# Substitutions in a minibinder against an antibiotic biosynthesis monooxygenase

The target was an antibiotic biosynthesis monooxygenase from a Dehalococcoidia bacterium, and the starting design was an 81-residue minibinder.

Target: MFVATNKLRTKKGRGHELEERFQRRSGVEQQEGFLGFEMWKLENTFAHEEYLIVTRWESKKAHHLWTRSEAFRSAHSGPRPDFLEGHPEFGGYDVRAASAPKRSLSV

Starting design: SIVEKLIKIIEKKIKKLKNPKVKKFLYNQLEEVKNGEETDGFIEEIWFYGDDDDDEEEELMWEVMYLIEDLSEELEELKEQ

This is the structural model for those sequences.
């Protein structure tokens, strides 16, 4: 399993505009090998707001194919958002260990 | 070599780009890959440099990014031999 992270920063008070942008469909959920998406907001920042965009994939190749898709390009085209500060910082991770809750409410 | 040919193609295409920030970013990424760094999804960083008023520039930018990732894959394959 491969995890892609993107660290994004917004101008103070404008983080909600980034959050709203990720409410729109990007087609990533329809990509082969896609396993999940989360957006994490860093707590206790002063000068900006900071987010980590986390996507999970069956393989590094699955993420790579997503970045070459028309859905990816469409999601990353158009007017540059004016609420962003700096440039994104990408992280690519090979998952070496994972666990889940031992007790489930469903069968 | 395939690596040398690919590097020359990438450099030619970067030279055709007009936006100096995009050119600098892509030259830096090319250099990192040549030094054995992985392309850690730098393609997702291009959002910072996108220009919706110049479709040809944007298309060339995407093409260069994909070629740099192809180079990174070629270099990784050579290490595994």
């Amino acid at each position: 399993m491969f995890v892609a992270t993107n660290k994004l920063r917004t101008k103070k008070g404008r983080g909600h505009e980034l959050e709203e942008r990720f409410q729109r469909r990007s087609g990533v959920e329809q990509q082969e090998g896609f396993l999940g998406f989360e957006m994490w907001k860093l707590e206790n920042t002063f000068a900006h707001e900071e987010y980590l965009i986390v996507t999970r994939w069956e393989s590094k190749k699955a993420h790579h194919l997503w970045t070459r898709s028309e859905a990816f390009r469409s999601a990353h085209s158009g007017p540059r958002p004016d609420f962003l500060e700096g440039h994104p910082e990408f992280g690519g991770y090979d998952v070496r260990a994972a666990s889940a809750p031992k007790r489930s409410l469903s069968v | 070599s395939i690596v040398e040919k690919l590097i020359k193609i990438i450099e030619k295409k970067i030279k055709k780009l007009k936006n100096p920030k995009v050119k600098k970013f892509l030259y830096n990424q090319l250099e990192e890959v040549k030094n054995g760094e992985e392309t850690d999804g730098f393609i997702e960083e291009i959002w910072f440099y996108g220009d919706d008023d110049d479709d040809e520039e944007e298309e060339l930018m995407w093409e260069v990014m994909y070629l740099i990732e192809d180079l990174s894959e070629e270099l990784e394959e050579l290490k595994e031999q």

All structures and binding changes described here were predicted by computer, and none was measured in the lab.

The binder met the target mainly through helices 3 and 4. On helix 3, I43 and E44 lay against target F72, W47 against R21, H76 and P81, and F48 against R80, H87 and P88. On helix 4, W62 rested on target F72, R73 and H76, and E58 hydrogen-bonded to S77. Binder E38, E59 and D70 formed salt bridges with target K60, R73 and R68, respectively.

Each trial was compared with the parent, the best design up to that point. Substitutions always refer to the binder.

## Trial 1: G50D

G50D left predicted binding about as it was, and the parent stayed. The loop glycine had only grazed target R80. Aspartate might have paired with that arginine, but the variant's placement was too uncertain to tell.

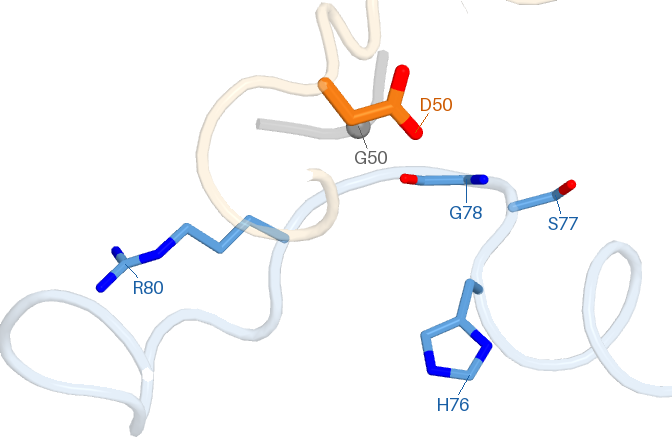
G50D near target H76, S77, G78 and R80, with the old side chain gray, the new one orange and target residues blue. Each close-up shows one of several predicted models, with close polar atoms joined by dashes; a bond that most other predictions lack is treated as absent in the text.

## Trial 2: F48G and Y66D

The F48G/Y66D variant paralleled the parent in predicted binding and was not kept. Glycine gave up the ring's packing on target R80, H87 and P88, while D66 replaced tyrosine's contacts with salt bridges to R68 and R73. The binder shifted, bringing its F42 against target F2, K60 and F90. Gains may have offset losses.

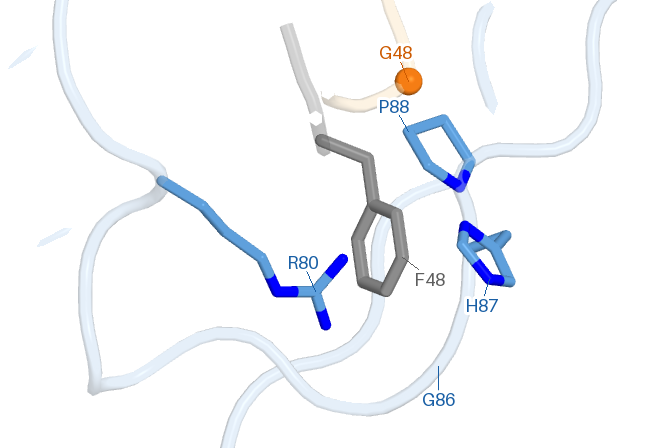
F48G beside target R80, G86, H87 and P88.

## Trial 3: E58M and E59L

The E58M/E59L variant showed reduced predicted binding and was dropped. These helix 4 glutamates had bonded to target S77 and R73. No reliable pose emerged, but hydrophobic side chains could supply neither the same hydrogen bond nor the salt bridge, a plausible cause.

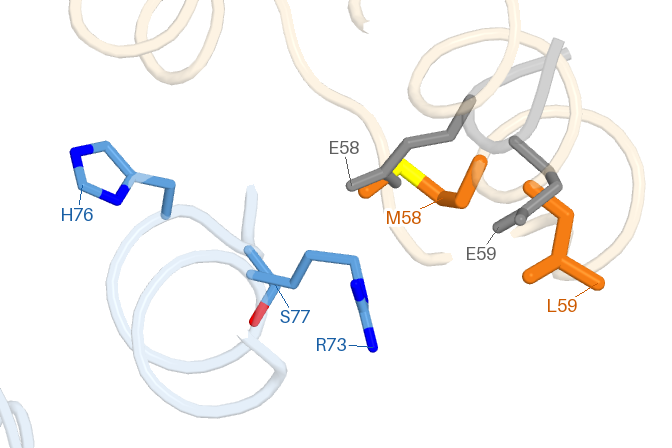
E58M and E59L near target R73, H76 and S77.

## Trial 4: F48G and D52S

For F48G with D52S, the model expected binding to hold, so the parent remained. G48 only brushed target R80, and S52 lost most of the aspartate's contact with G78 and P79. Binder E45 and W47 picked up target F90 and L8. Again, the F48 ring seemed dispensable in this parent.

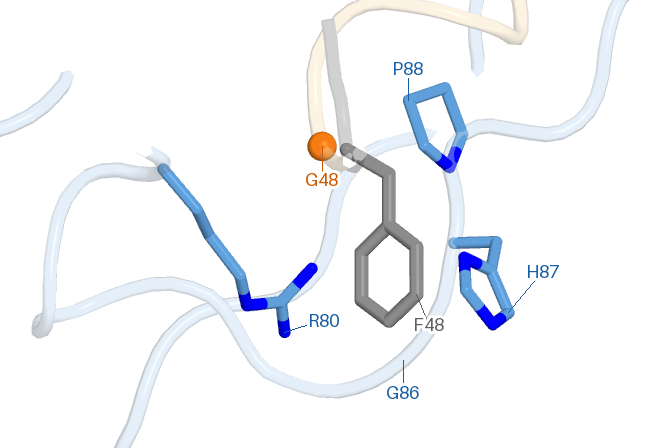
F48G with target R80, G86, H87 and P88.

## Trial 5: I43R, F48Q, E58Q and W62M

Against the parent, the I43R/F48Q/E58Q/W62M variant's predicted binding was judged worse, and it was discarded. It altered packing on target T67, F72, H76 and P88, along with the hydrogen-bond partner of S77. With no dependable pose, the loss could not be traced to one substitution.

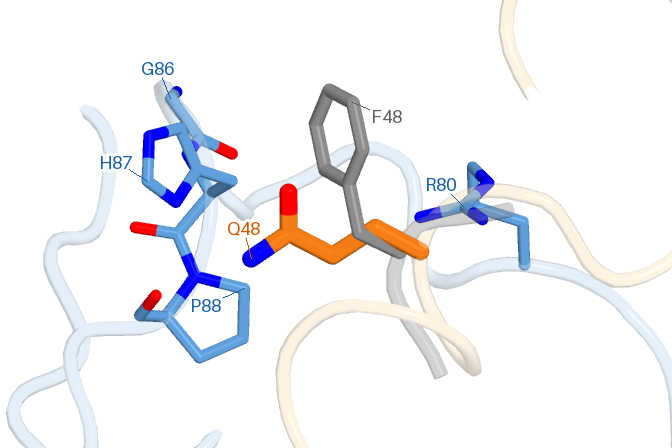
F48Q laid onto the parent's pose, near target R80, G86, H87 and P88.

## Trial 6: D40S, G41V, D70Q and E73K

Together, D40S, G41V, D70Q and E73K weakened predicted binding and were set aside. Binder D40 and G41 had lain by target F90, while D70 paired with R68 and E73 with H64. The new pose was uncertain, but removing acids and adding a lysine probably suited this basic surface poorly.

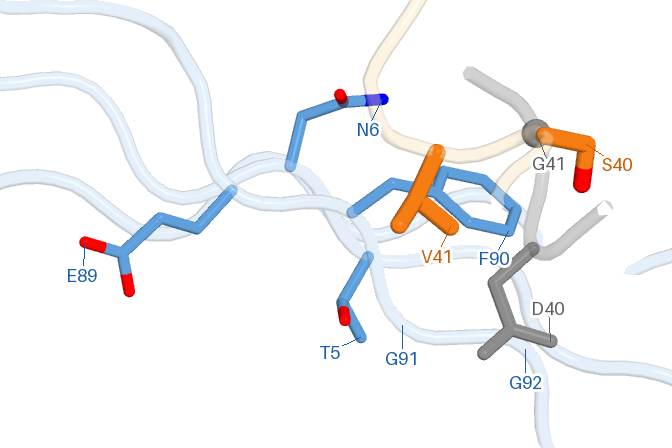
D40S and G41V laid onto the parent's pose, near target N6, E89 and F90.

## Trial 7: I43K and Y49Q

The I43K/Y49Q variant outperformed the parent in predicted binding and replaced it. Lysine's long hydrocarbon stem preserved isoleucine's packing on target T67 and F72, and the residue added hydrogen bonds to T67, including its backbone. Y49 had only skimmed R80 and H87, and Q49 made no lasting contact. The new bonds suggested a benefit from lysine, though this trial did not isolate it.

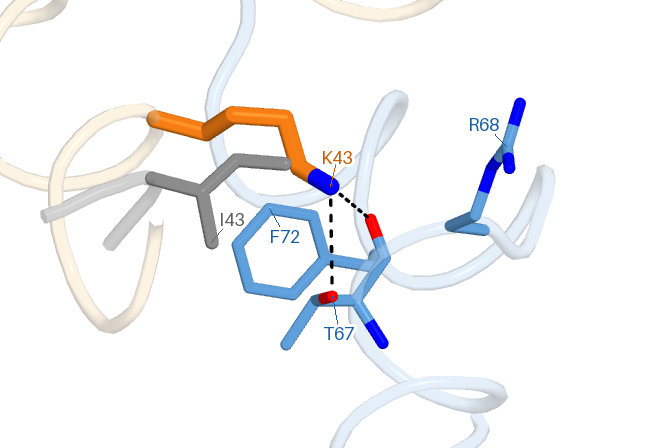
I43K beside target T67, R68 and F72.

## Trial 8: D40S and E44R

The D40S/E44R variant showed greatly reduced predicted binding and was rejected. In the parent, D40 paired with target K60 and lay on F90, while E44 hydrogen-bonded to N6 and touched F72 and H76. The variant could not be placed reliably. The lost salt bridge or the bulky, oppositely charged arginine could have been responsible.

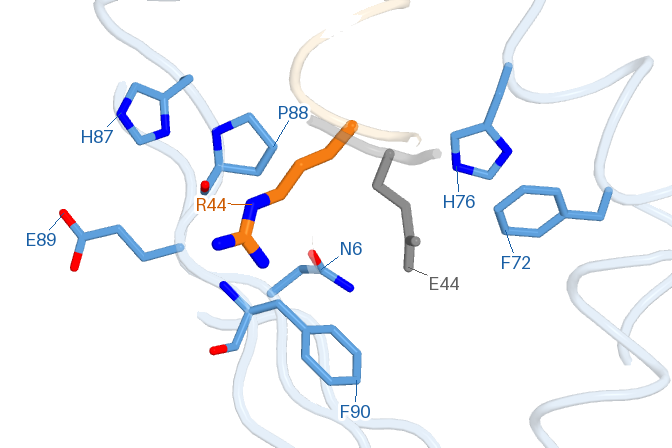
E44R laid onto the parent's pose, near target N6, F72, H76 and F90.

## Trial 9: E38D, E45T, Y66D and E69D

For E38D, E45T, Y66D and E69D together, the model expected binding to rise, and this variant became the parent. The shorter D38 kept the salt bridge to target K60. D69 still touched H64 but lost R68, T45 gave up H87 and brushed P88, and D66, like the tyrosine before it, made only faint contact. These contacts did not explain the gain.

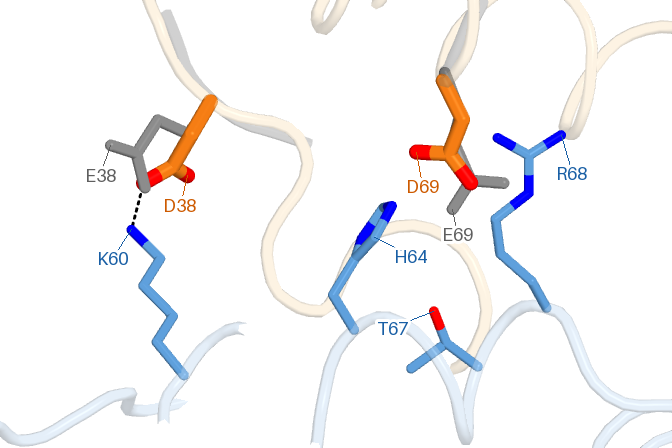
E69D and E38D near target K60, H64, T67 and R68.

## Trial 10: F48Y

The F48Y variant's predicted binding was judged equivalent to the parent's, and phenylalanine stayed. Tyrosine kept the contact with target P88 and also reached H87. The added hydroxyl appeared to be tolerated without offering an advantage.

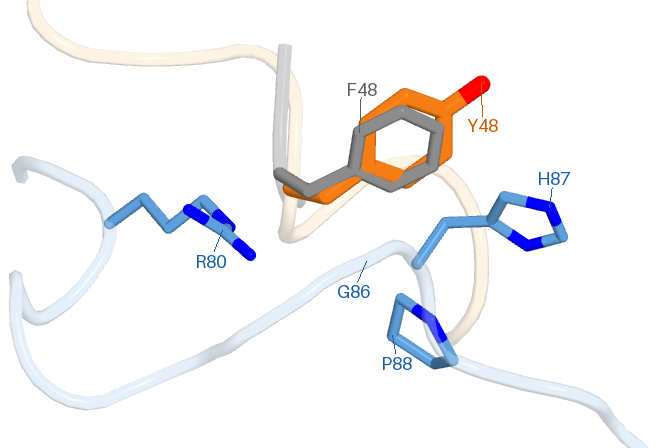
F48Y beside target R80, G86, H87 and P88.

## Trial 11: K43M, E44I, E59I and D70T

K43M, E44I, E59I and D70T together sharply weakened predicted binding and were not retained. No trustworthy pose was found. The uncharged replacements could not reproduce lysine's hydrogen bond to the target T67 backbone or the salt bridges to R73 and R68, so several losses may have added up.

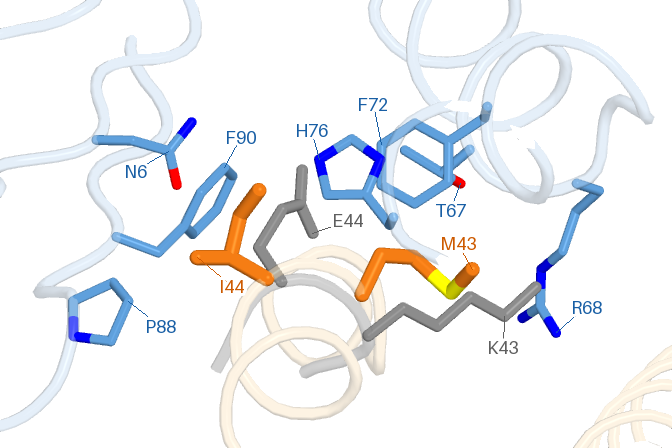
E44I and K43M near target N6, T67, R68 and F72.

## Trial 12: D38Q and E73R

The D38Q/E73R variant underperformed the parent in predicted binding and was dropped. Neutral Q38 let go of target K60. Binder R73 still hydrogen-bonded to target H64 but could not pair with R68 as glutamate had. Losing salt bridges in both places was the likely cost.

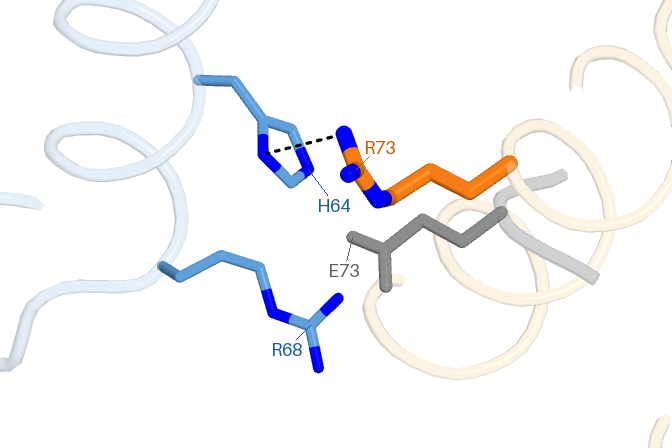
E73R beside target H64 and R68.

## Trial 13: D40P, W47P, D69N and E73A

The D40P/W47P/D69N/E73A variant showed much poorer predicted binding and was discarded. W47 had spread across target R21, H76 and P81. Proline removed that broad ring and could have disrupted helix 3, while acids facing K60, H64 and R68 also disappeared. The pose was too uncertain to separate these effects.

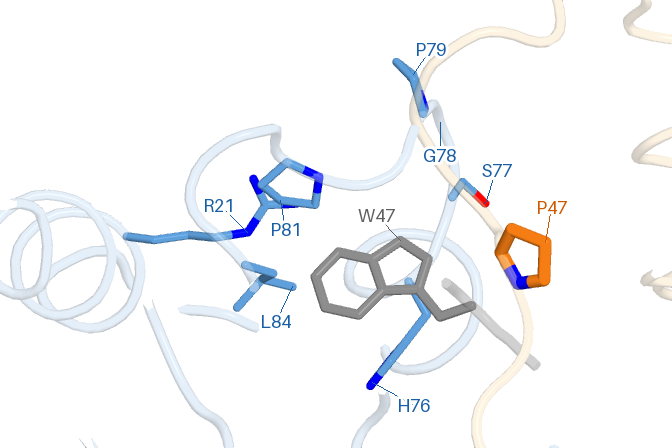
W47P laid onto the parent's pose, near target R21, H76, P79 and P81.

## Trial 14: T39N, F48Y, E58D and E59Q

For T39N, F48Y, E58D and E59Q together, the model expected binding to fall, and the parent stood. The shorter D58 lost glutamate's hydrogen bonds to target S77 and G78, and Q59 lost the salt bridge to R73. Position 39 had hardly touched the target, and F48Y alone had been neutral, so the helix 4 changes were the likelier cause.

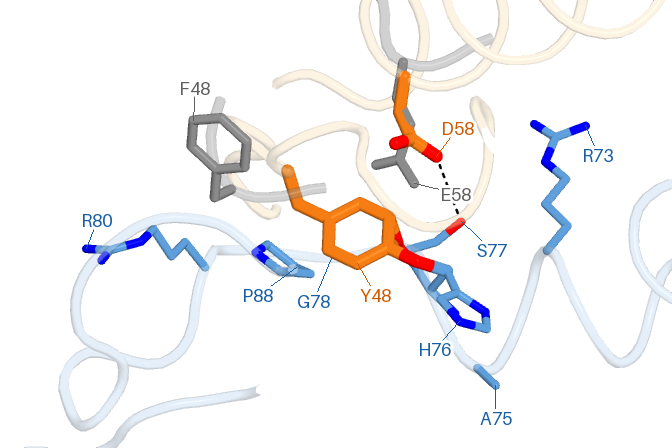
F48Y and E58D near target R73, S77, G78, R80 and P88.

## Trial 15: Q49Y

The Q49Y variant's predicted binding was judged far better than the parent's, and it became the new parent. Glutamine had made no stable contact, whereas the restored tyrosine laid its ring against target H87. Binder T45 also reached H87, and W47 gained a backbone hydrogen bond to R80. Tyrosine had scarcely engaged in the starting design, so its value probably depended on the intervening substitutions.

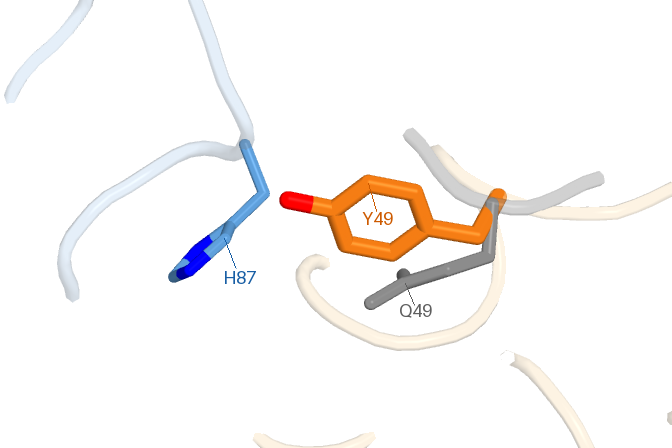
Q49Y beside target H87.

## Trial 16: E58L

E58L greatly weakened predicted binding and was rejected. In this parent, E58 formed a salt bridge with target R80. Leucine only grazed R73, and binder W47 and Y49 lost their packing on R80 and H87. As earlier variants at 58 had hinted, the site seemed to need both glutamate's charge and its reach.

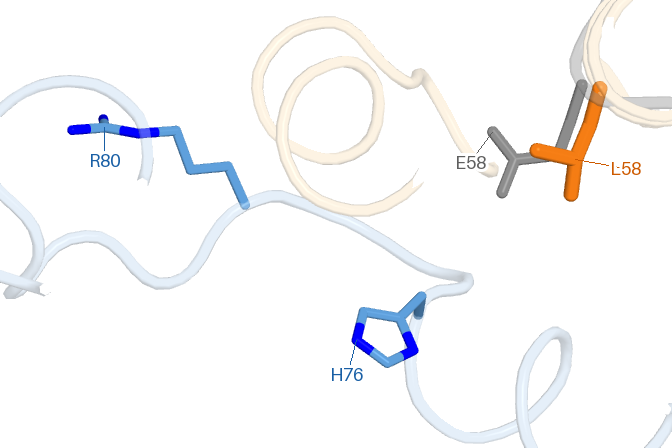
E58L near target H76 and R80.

## Trial 17: F48V and E73D

The F48V/E73D variant fell far short of the parent in predicted binding and was not kept. F48 had by now covered target L84, G86, H87 and P88, but valine reached only H87 and P88. D73 kept the salt bridge to R68 and lost the hydrogen bond to H64. Either shortening could have mattered, although the ring had been expendable in the starting design.

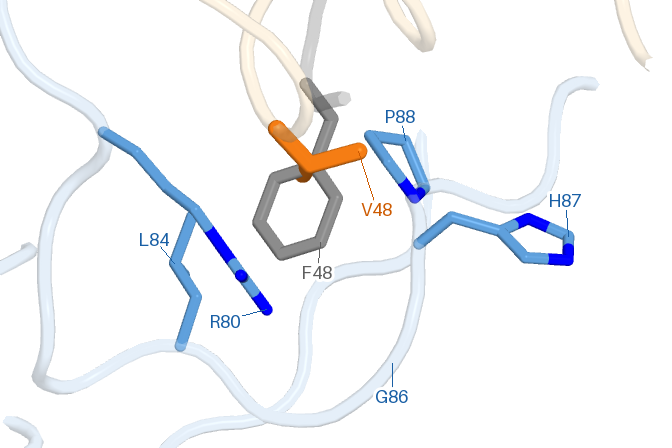
F48V beside target R80, L84, G86, H87 and P88.

## Trial 18: K43E

The K43E variant showed sharply reduced predicted binding, so lysine stayed. K43 sat near the like-charged target R68, which might have made an acid look attractive. Yet glutamate formed no salt bridge there and, while still bonding to T67, lost the hydrogen bond to its backbone. Binder E59 also lost target R73. Lysine can donate to a backbone carbonyl and glutamate cannot, which may have outweighed the repulsion.

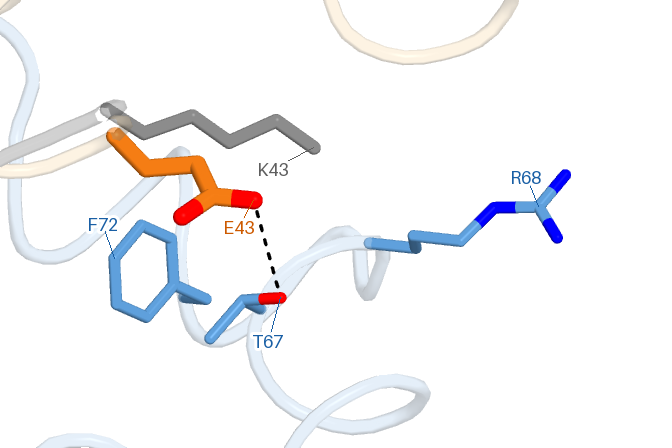
K43E beside target T67, R68 and F72.

## Trial 19: E44Q and T45Y

For E44Q with T45Y, the model expected binding to fall steeply, and the parent was retained. Q44 kept target F72 but traded P88 for F90, and the larger Y45 lay on P88 instead of H87. Binder W47, D52 and E58 all lost contacts with target R80, suggesting that the pair had unsettled the fit along that loop.

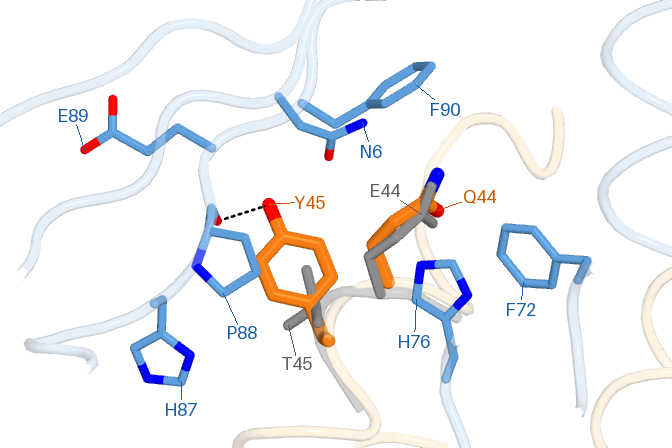
E44Q and T45Y near target F72, H87, P88 and F90.

## The final design

The best design came from trial 15. It carried E38D, I43K, E45T, Y66D and E69D, with Y49 restored. Its interface was modelled with confidence, and its predicted binding was far better than the starting design's.

Final design: SIVEKLIKIIEKKIKKLKNPKVKKFLYNQLEEVKNGEDTDGFKETIWFYGDDDDDEEEELMWEVMDLIDDLSEELEELKEQ

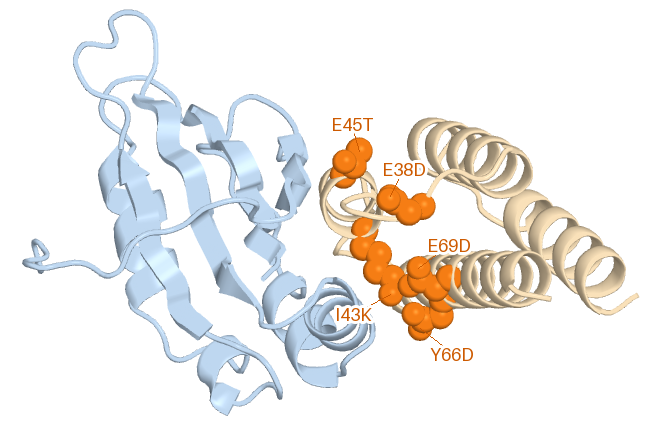
The final complex, with the target pale blue, the binder pale orange and side chains that differ from the start as orange spheres.

## What the target wants from a binder

The predictions favored aromatic packing bordered by acids. Binder W47 and W62 covered the surface around target H76, though neither was tested alone, and F48 and Y49 met the loop around H87. Single substitutions gave the clearest support to tyrosine at 49 for H87, glutamate at 58 for R80, and lysine at 43 for the T67 backbone. Position 48 was more forgiving, accepting tyrosine and, early on, glycine.

Combined substitutions gave weaker support to keeping E44 beside target F72, a small residue at 45, and acids at 38 and 40 for K60, at 59 for R73, and at 69, 70 and 73 for the H64 and R68 patch. The predictions argued against neutralizing or reversing those acids, shortening E58 or E73, putting proline in helix 3, or placing an acid at 43 merely because an arginine lay nearby.